The starting design is a nanobody that sits with its CDR loops against the strands and neighbouring loops of a transcriptional regulator from Halobacteria.

Target: MDDELGDIRYIINSKYREYVILDLSEGISYPTKIKDNHDARLPNISRALTELQERDVVEVVADEHPGKLYALTDYGETLVERMYEEELF

Starting nanobody: QVQLQESGGGLVQPGGSLRLSCAASGTTDDLKYLGWYRQAPGKERELVASITKRGGASYAESVEGRFTISRDNVKNTLYLQMNSLKPEDTAMYYCRDFETDSWGQGTQVTVSS

Structure prediction before any mutation:
Amino acid sequence: MDDELGDIRYIINSKYREYVILDLSEGISYPTKIKDNHDARLPNISRALTELQERDVVEVVADEHPGKLYALTDYGETLVERMYEEELF
Amino acid sequence: QVQLQESGGGLVQPGGSLRLSCAASGTTDDLKYLGWYRQAPGKERELVASITKRGGASYAESVEGRFTISRDNVKNTLYLQMNSLKPEDTAMYYCRDFETDSWGQGTQVTVSS
């Protein structure tokens, strides 16, 4: 429970982690799609994906051309649900 | 081990519609991520649409607005509704379970006047 709030705070403290979460809440995505959707730079999106993966919020579901496909984990889905319910976006 | 079987392909005129099905059998109680791919002759297989266990769907730009992916978790069946079909959609269509990297044998879709 307390770890969820800490991870939610971690997400909202970076616009790039927020961009990643917003895109992945809609389904499986990949770094170039996320950067294009938010007019961001690829290194910042890639770093945010790595950071969220380290916290078990996102995971790689395939590694294929043109790159890695990502999705929210079950834990990531739980965080997003709580963020919407508590209006923390 | 999961076994995947596609059906619903066929020949259709441009502007037409088809609905593909993919029945999953075997160890099906953890199908988290499923997708539809297609491969036209001489081209690489490409992801067309994907869907999460909770129904979050994403699409290739070339099919967005025309195709709809869905799943029935009770029947363990994946669907692809294809509307406004174009000759460029002609391909062998495959379903995939991402977690086990399992593929079906494919169903042919041909869009020709």

Residues are numbered sequentially along each chain, not by an antibody scheme. The binder's Tyr33, in CDR1, lies across the target's Ile28, Glu59, Val61 and Ala71. CDR2 runs beside the target loop carrying Ile28 and reaches the helical Glu77 and Glu81, while framework Tyr37 and CDR3 Arg96 meet the target's Glu64. All structures and outcomes here come from computation, not experiment.

## Trial 1: R54K+A57T

The binder's Arg54 packs against the target's Glu77 and forms a salt bridge with Glu81, while Ala57 makes a backbone hydrogen bond with the target's Glu26. Would R54K+A57T outcompete the starting design?

Plausibly it would, by prediction, and it becomes the incumbent, the design to beat. Lysine keeps the positive charge and both residues keep their partners, so the contacts do not explain the gain.

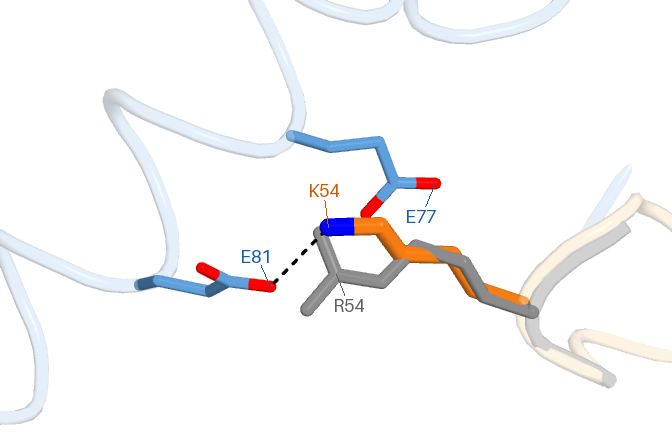
R54K beside the target's Glu77 and Glu81, with the old side chain gray, the new one orange and target residues blue. The close-ups each come from a single predicted structure, whose polar contacts are dashed; the discussion ignores those that don't recur across predictions.

## Trial 2: Y33R+S58R+R96Y

Besides packing, the binder's Tyr33 hydrogen-bonds to the target's Glu59 and Leu72 backbone. Ser58 bonds to the target's Lys33 and Ile28 backbone, and Arg96 pairs with its Glu64. Gain, loss or no change from Y33R+S58R+R96Y?

A large predicted loss. The variant finds no reliable placement, perhaps because three sets of interactions are disturbed at once.

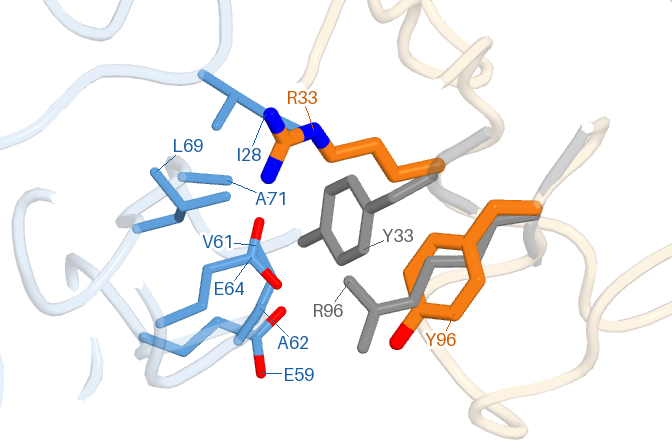
Y33R and R96Y laid onto the earlier pose, near the target's Ile28, Glu59, Val61 and Glu64.

## Trial 3: S50I+T57L+S58F

The binder's Ser50 touches the target's Ile28, Thr57 holds the backbone bond to Glu26, and Ser58 makes its two hydrogen bonds. Is S50I+T57L+S58F a weaker or stronger partner?

Stronger, the prediction suggests, and all three mutations carry forward. The pose shifts: Ile50 reaches the target's Ile28 and Val61, Phe58 settles against Ile28, Tyr30, Pro66 and Leu69, and Leu57 only grazes Gly27 and Ile28. The binder's Thr52 now meets Ile28, while Tyr33 and Phe98 leave it. Covering this hydrophobic patch probably outweighs the lost hydrogen bonds.

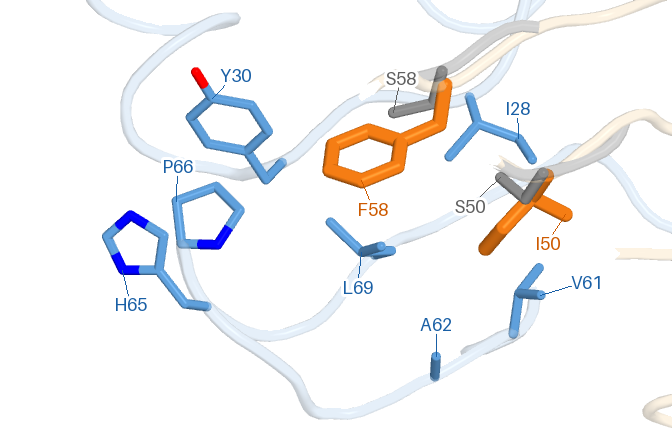
S58F and S50I near the target's Ile28, Tyr30, Val61, Pro66 and Leu69, with the old binder laid onto the new pose.

## Trial 4: T52F+K54Y

The binder's Thr52 rests on the target's Ile28, and Lys54 now pairs with both Glu77 and Glu81. Is T52F+K54Y a tighter or looser binder than the incumbent?

Far looser, as modelled, with no dependable pose. Two bulky rings may not fit here, and the salt bridges also lose their positive partner.

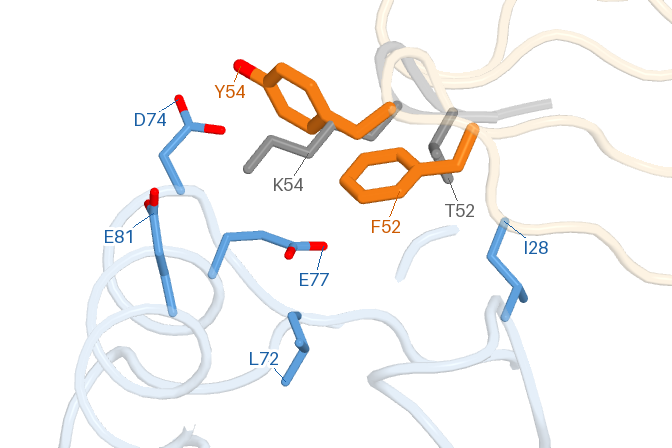
K54Y and T52F with the target's Ile28, Glu77 and Glu81.

## Trial 5: D30N+F58S

The binder's Asp30 sits near a like charge, the target's Asp74, and Phe58 covers the hydrophobic patch. Would D30N+F58S outcompete the incumbent?

No, it is expected to lose badly. Asn30 makes no lasting contact, and Ser58 touches only the target's Ile28. The binder's Tyr33 loses its Glu59 packing and Leu72 bond, and Ile50 leaves Val61. Any relief of repulsion seems small beside the lost packing.

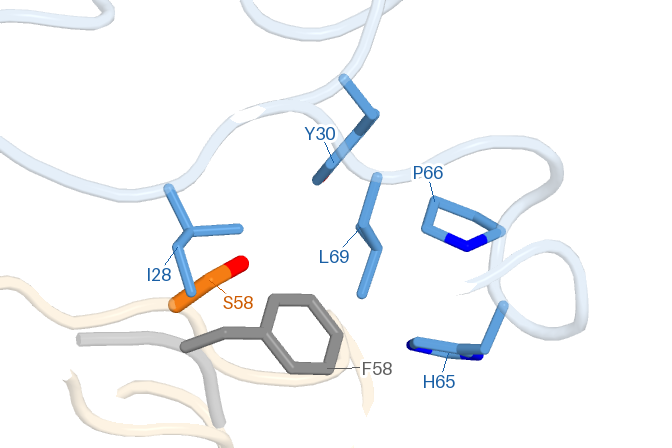
F58S with the target's Ile28, Tyr30, Pro66 and Leu69.

## Trial 6: T52V+L57V+F58L

The binder's Thr52, Leu57 and Phe58 all border the target's Ile28, with Phe58 also reaching Tyr30, Pro66 and Leu69. Does T52V+L57V+F58L bring gain, loss or no change?

A large computed loss. The valines behave much like their predecessors, but Leu58 meets the target's Ile28, Tyr30 and Lys33, missing Pro66 and Leu69. The binder's Lys32 gains a salt bridge to Asp74, while Tyr33 loses its Leu72 bond and Ile50 its Val61 contact. Hydrophobicity alone may not suffice at 58.

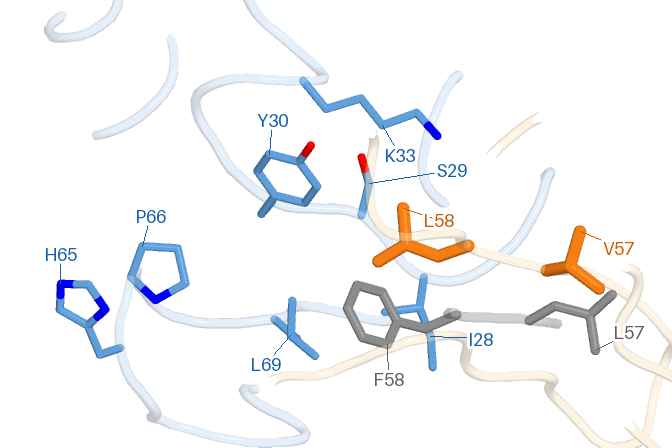
F58L and L57V with the target's Ile28, Tyr30, Lys33, Pro66 and Leu69.

## Trial 7: K54R+F58W

The binder's Lys54 bridges the two helical glutamates, and Phe58 spans the patch. Does K54R+F58W make a weaker or stronger partner?

Weaker, it appears from the model. Arg54 keeps both salt bridges, but Trp58 touches only the target's Ile28 and Leu69. The larger ring likely fits less well.

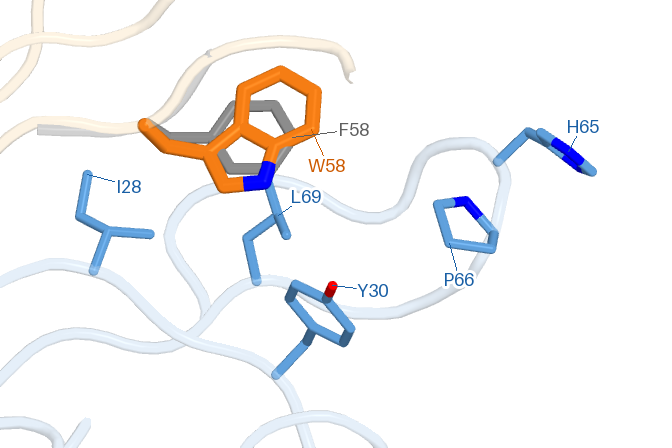
F58W with the target's Ile28, Tyr30, Pro66 and Leu69.

## Trial 8: Y33G+F58V+F98R

Three binder rings are involved: Tyr33 on the target's Glu59, Val61 and Ala71, Phe58 on the patch, and Phe98 on Val61 and Ala62. Is Y33G+F58V+F98R tighter or looser?

Much looser, by prediction, and no convincing pose emerges. Removing all three rings probably leaves too little packing to locate the binder.

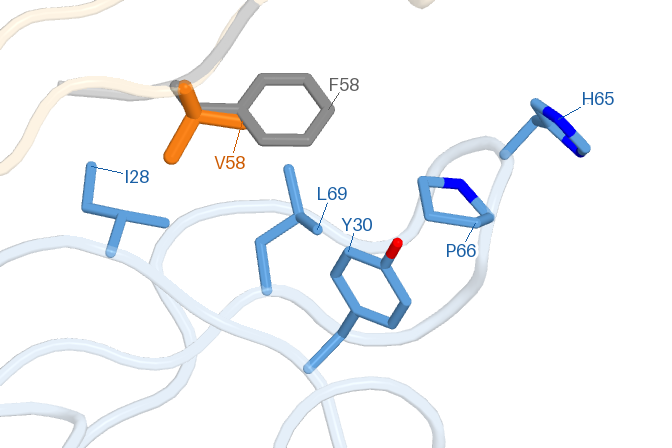
F58V laid onto the earlier pose, near the target's Ile28, Tyr30, Pro66 and Leu69.

## Trial 9: T52S+G56R

The binder's Thr52 packs on the target's Ile28, and Gly56 just brushes Gly27. Would T52S+G56R outcompete the incumbent?

Yes, the prediction says it plausibly would, and both mutations carry forward. Arg56 lies along the target's Ser25 and Gly27, hydrogen-bonds to the Ser25 backbone and forms a salt bridge with Glu77. Ser52 eases away from Ile28, which regains the binder's Tyr33 and makes a backbone bond with Leu57. Arginine's reach and charge look useful, though the smaller serine may help everything settle.

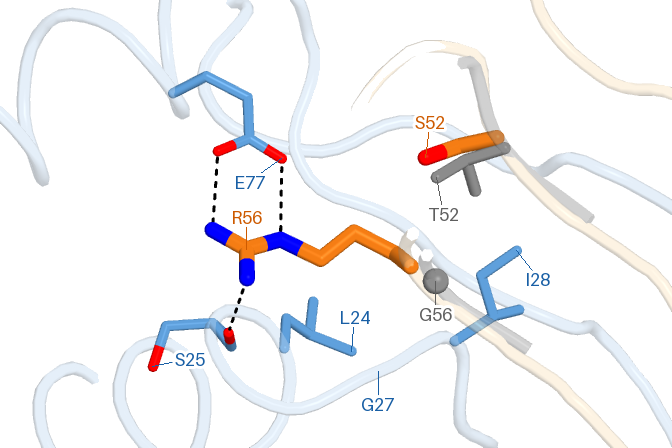
G56R and T52S with the target's Ser25, Gly27, Ile28 and Glu77.

## Trial 10: K54R+F58S

The binder's Lys54 packs on the target's Glu77 and pairs with Glu81, while Phe58 still covers the patch. Gain, loss or no change from K54R+F58S?

A predicted loss. Arg54 trades Glu81 for the target's Asp74. Ser58 touches Ile28 and bonds to its backbone, which seems poor compensation for uncovering Tyr30, Pro66 and Leu69.

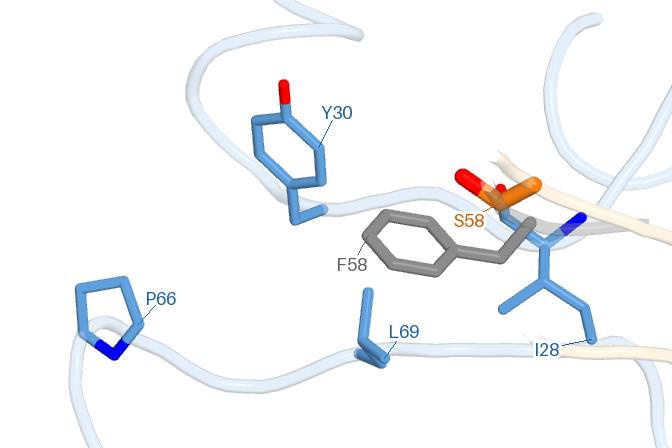
F58S beside the target's Ile28, Tyr30, Pro66 and Leu69.

## Trial 11: R56Y+F98M

The binder's Arg56 engages the target's Ser25, Gly27 and Glu77, and Phe98 rests on Val61 and Ala62. Is R56Y+F98M a weaker or stronger partner?

Weaker, as computed. Tyr56 packs on Gly27 and Glu77 without the hydrogen bond or salt bridge, and Met98 only skims the target. Either change could be responsible, and new salt bridges from the binder's Lys54 to Asp74 and Glu77 do not make up for them.

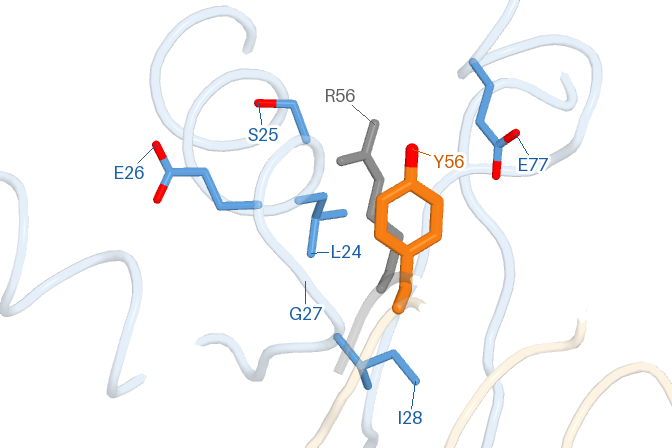
R56Y with the target's Ser25, Gly27 and Glu77.

## Trial 12: I50V+K54V

The binder's Ile50 touches the target's Ile28 and Val61, and Lys54 meets Glu77 and Glu81. Compared with the incumbent, is I50V+K54V tighter or looser?

Neither; predicted affinity is about the same, and the incumbent stays. Val50 keeps only Ile28, and Val54 hardly reaches Glu77. The binder's Phe58 loses Pro66, while Arg56 gains Ile28. The charge at 54 looks dispensable, perhaps because Arg56 already serves the acidic helix.

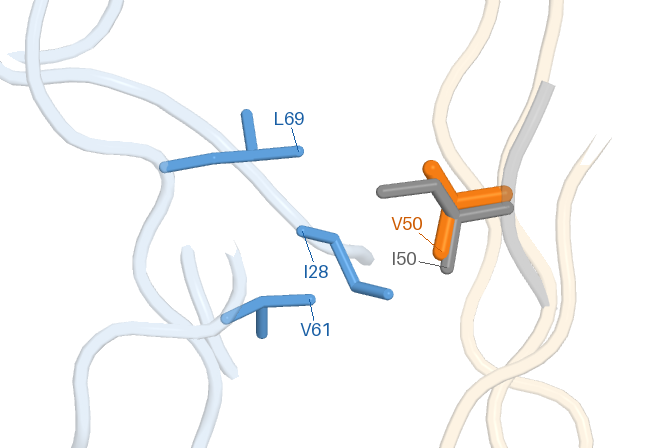
I50V with the target's Ile28, Val61 and Leu69.

## Trial 13: Y33L+K54I+R56H

The binder's Tyr33 packs and hydrogen-bonds across the target's strands, while Lys54 and Arg56 pair with Glu81 and Glu77. Would Y33L+K54I+R56H outcompete the incumbent?

No, it is predicted to fall far behind. Leu33 touches only the target's Val61, which the binder's Ile50 leaves. Ile54 packs on Glu77 and His56 keeps Gly27 and the Ser25 bond, but both salt bridges vanish, though Lys32 finds one with Asp74. Since valine was tolerated at 54, positions 33 and 56 are the likelier causes.

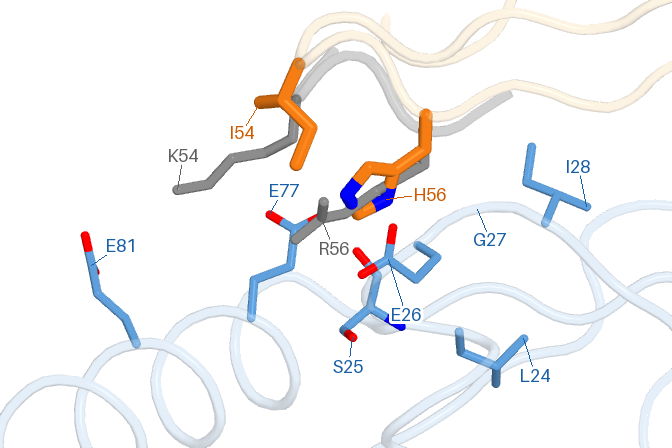
R56H and K54I with the target's Ser25, Gly27, Glu77 and Glu81.

## Trial 14: I50N+S52N+L57I

Around the target's Ile28, the binder's Ile50 packs, Ser52 makes light contact and Leu57 bonds backbone to backbone. Gain, loss or no change from I50N+S52N+L57I?

A large modelled loss. Asn50 loses the target's Val61, Asn52 has no steady partner, and Ile57 lacks the backbone bond. The binder's Arg56 and Phe58 also slip off Gly27 and Pro66, respectively. Polar amides beside a hydrophobic surface, or branching at 57, may unsettle the loop.

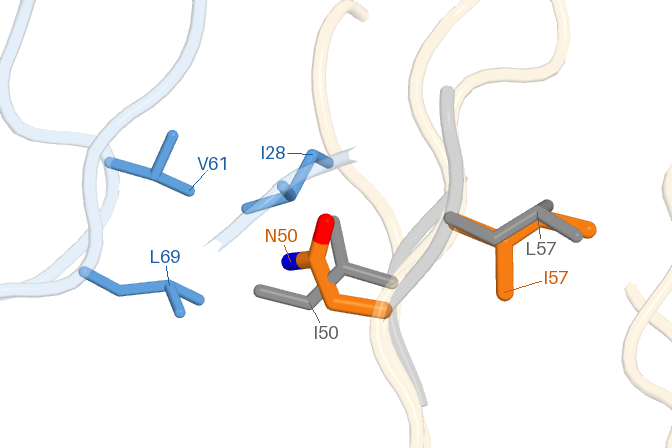
I50N and L57I with the target's Ile28, Val61 and Leu69.

## Trial 15: L57K+F98S

The binder's Leu57 bonds to the target's Ile28 through its backbone, and Phe98 covers Val61 and Ala62. Is L57K+F98S a weaker or stronger partner?

Weaker, the computation indicates. Lys57 preserves the backbone bond, but Ser98 scarcely reaches Val61, and the binder's Phe58 loses Pro66. The missing ring at 98 is the more evident suspect.

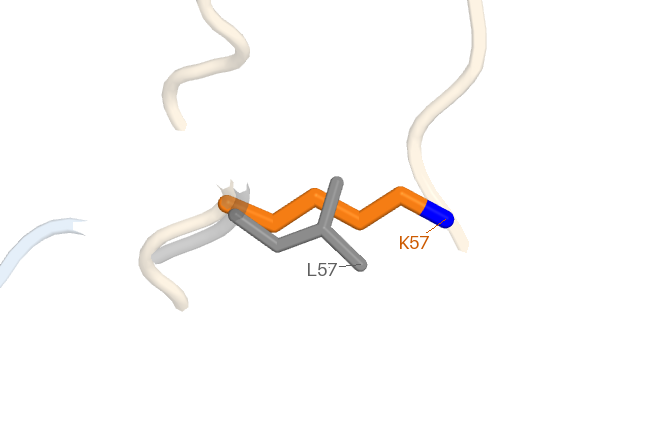
L57K, with no target residue close enough to be drawn.

## Trial 16: Y33R+S52T+L57V

The binder's Tyr33 spans the target's Ile28, Glu59, Val61 and Ala71, while Ser52 and Leu57 flank Ile28. Does Y33R+S52T+L57V bind more tightly or more loosely?

Far more loosely, by prediction. Thr52 packs on Ile28 and Val57 keeps the backbone bond. Arg33 touches Val61 and pairs with Glu59, while the binder's Lys32 switches from Glu59 to Asp74 and Ile50 leaves Val61. A salt bridge apparently cannot replace tyrosine's broad packing and hydrogen bonds.

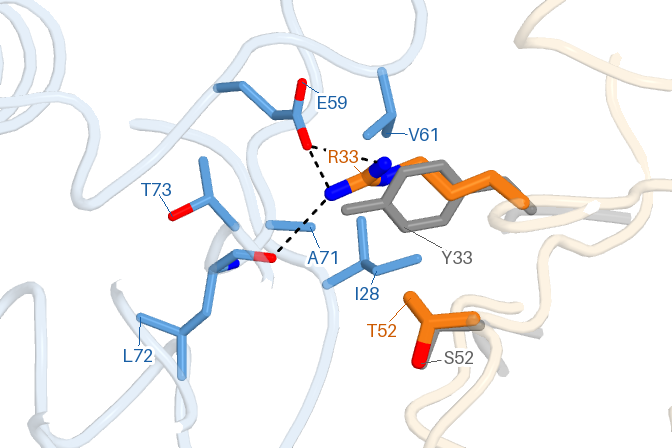
Y33R and S52T with the target's Ile28, Glu59, Val61, Ala71 and Leu72.

## Trial 17: Y33F+F58S

The binder's Tyr33 hydrogen-bonds to the target's Glu59 and Leu72 backbone, and Phe58 fills the patch. Would Y33F+F58S outcompete the incumbent?

No, it is expected to lose. Phe33 keeps the packing but neither hydrogen bond, Ser58 holds only Ile28, and the binder's Ile50 loses Val61. F58S has accompanied losses before, so the value of tyrosine's hydroxyl remains uncertain.

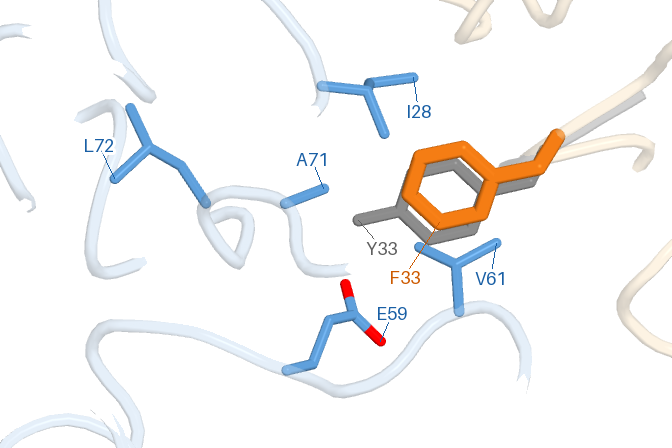
Y33F with the target's Ile28, Glu59, Val61, Ala71 and Leu72.

## Trial 18: R56H+L57F+F98L

The binder's Arg56 reaches the target's Ser25, Gly27 and Glu77, Leu57 bonds to Ile28, and Phe98 packs on Val61 and Ala62. Gain, loss or no change from R56H+L57F+F98L?

A predicted loss. His56 keeps only Gly27, Phe57 merely brushes Ile28, and Leu98 keeps only Val61. Each gives something up, so the cost may be shared.

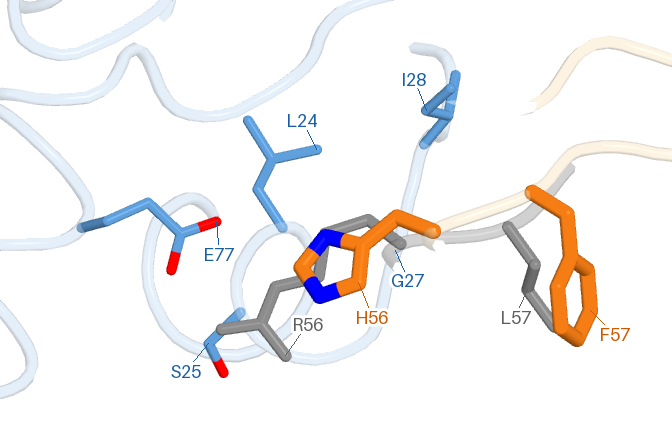
R56H and L57F with the target's Ser25, Gly27, Ile28 and Glu77.

## What this target wants

The best design is the incumbent from trial 9, carrying S50I+T52S+R54K+G56R+A57L+S58F. It is predicted to bind far better than the start, with a confidently modelled interface.

Final nanobody: QVQLQESGGGLVQPGGSLRLSCAASGTTDDLKYLGWYRQAPGKERELVAIISKKGRLFYAESVEGRFTISRDNVKNTLYLQMNSLKPEDTAMYYCRDFETDSWGQGTQVTVSS

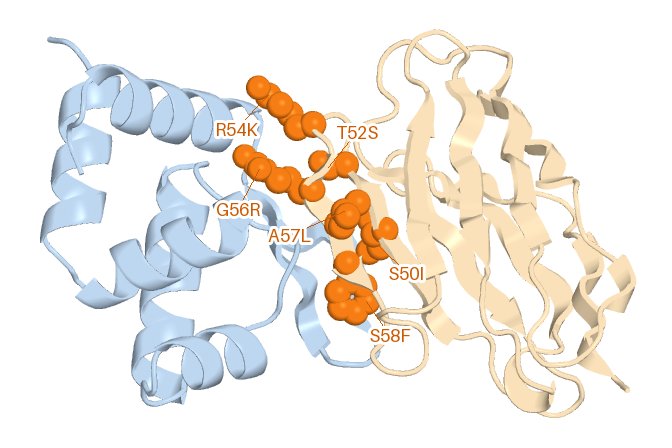
The final complex, with the target pale blue, the binder pale orange and side chains that differ from the start as orange spheres.

Mutations always came in groups, so each position's role is an inference. The predictions favor a hydrophobic centre around the target's Ile28 and Val61, built from three binder rings. Tyr33 packs across the strands and bonds to Glu59 and Leu72, Phe58 spans Ile28, Tyr30, Pro66 and Leu69, and Phe98 covers Val61 and Ala62. Every variant replacing one of these rings fares worse. Between them, position 50 suits isoleucine or valine, 52 suits a small residue, and 57 appears to contribute mainly its backbone.

At the acidic rim, the predictions favor a long, positive Arg56 reaching the target's Ser25 and Glu77. The binder's Lys32 and Tyr37 add contacts to Glu59 and Glu64, while the charge of Lys54 appears optional. The predictions argue against bulky rings at 52 and 54 together, polar amides at 50 and 52 together, and giving up well-fitted aromatic packing for an extra hydrogen bond or salt bridge.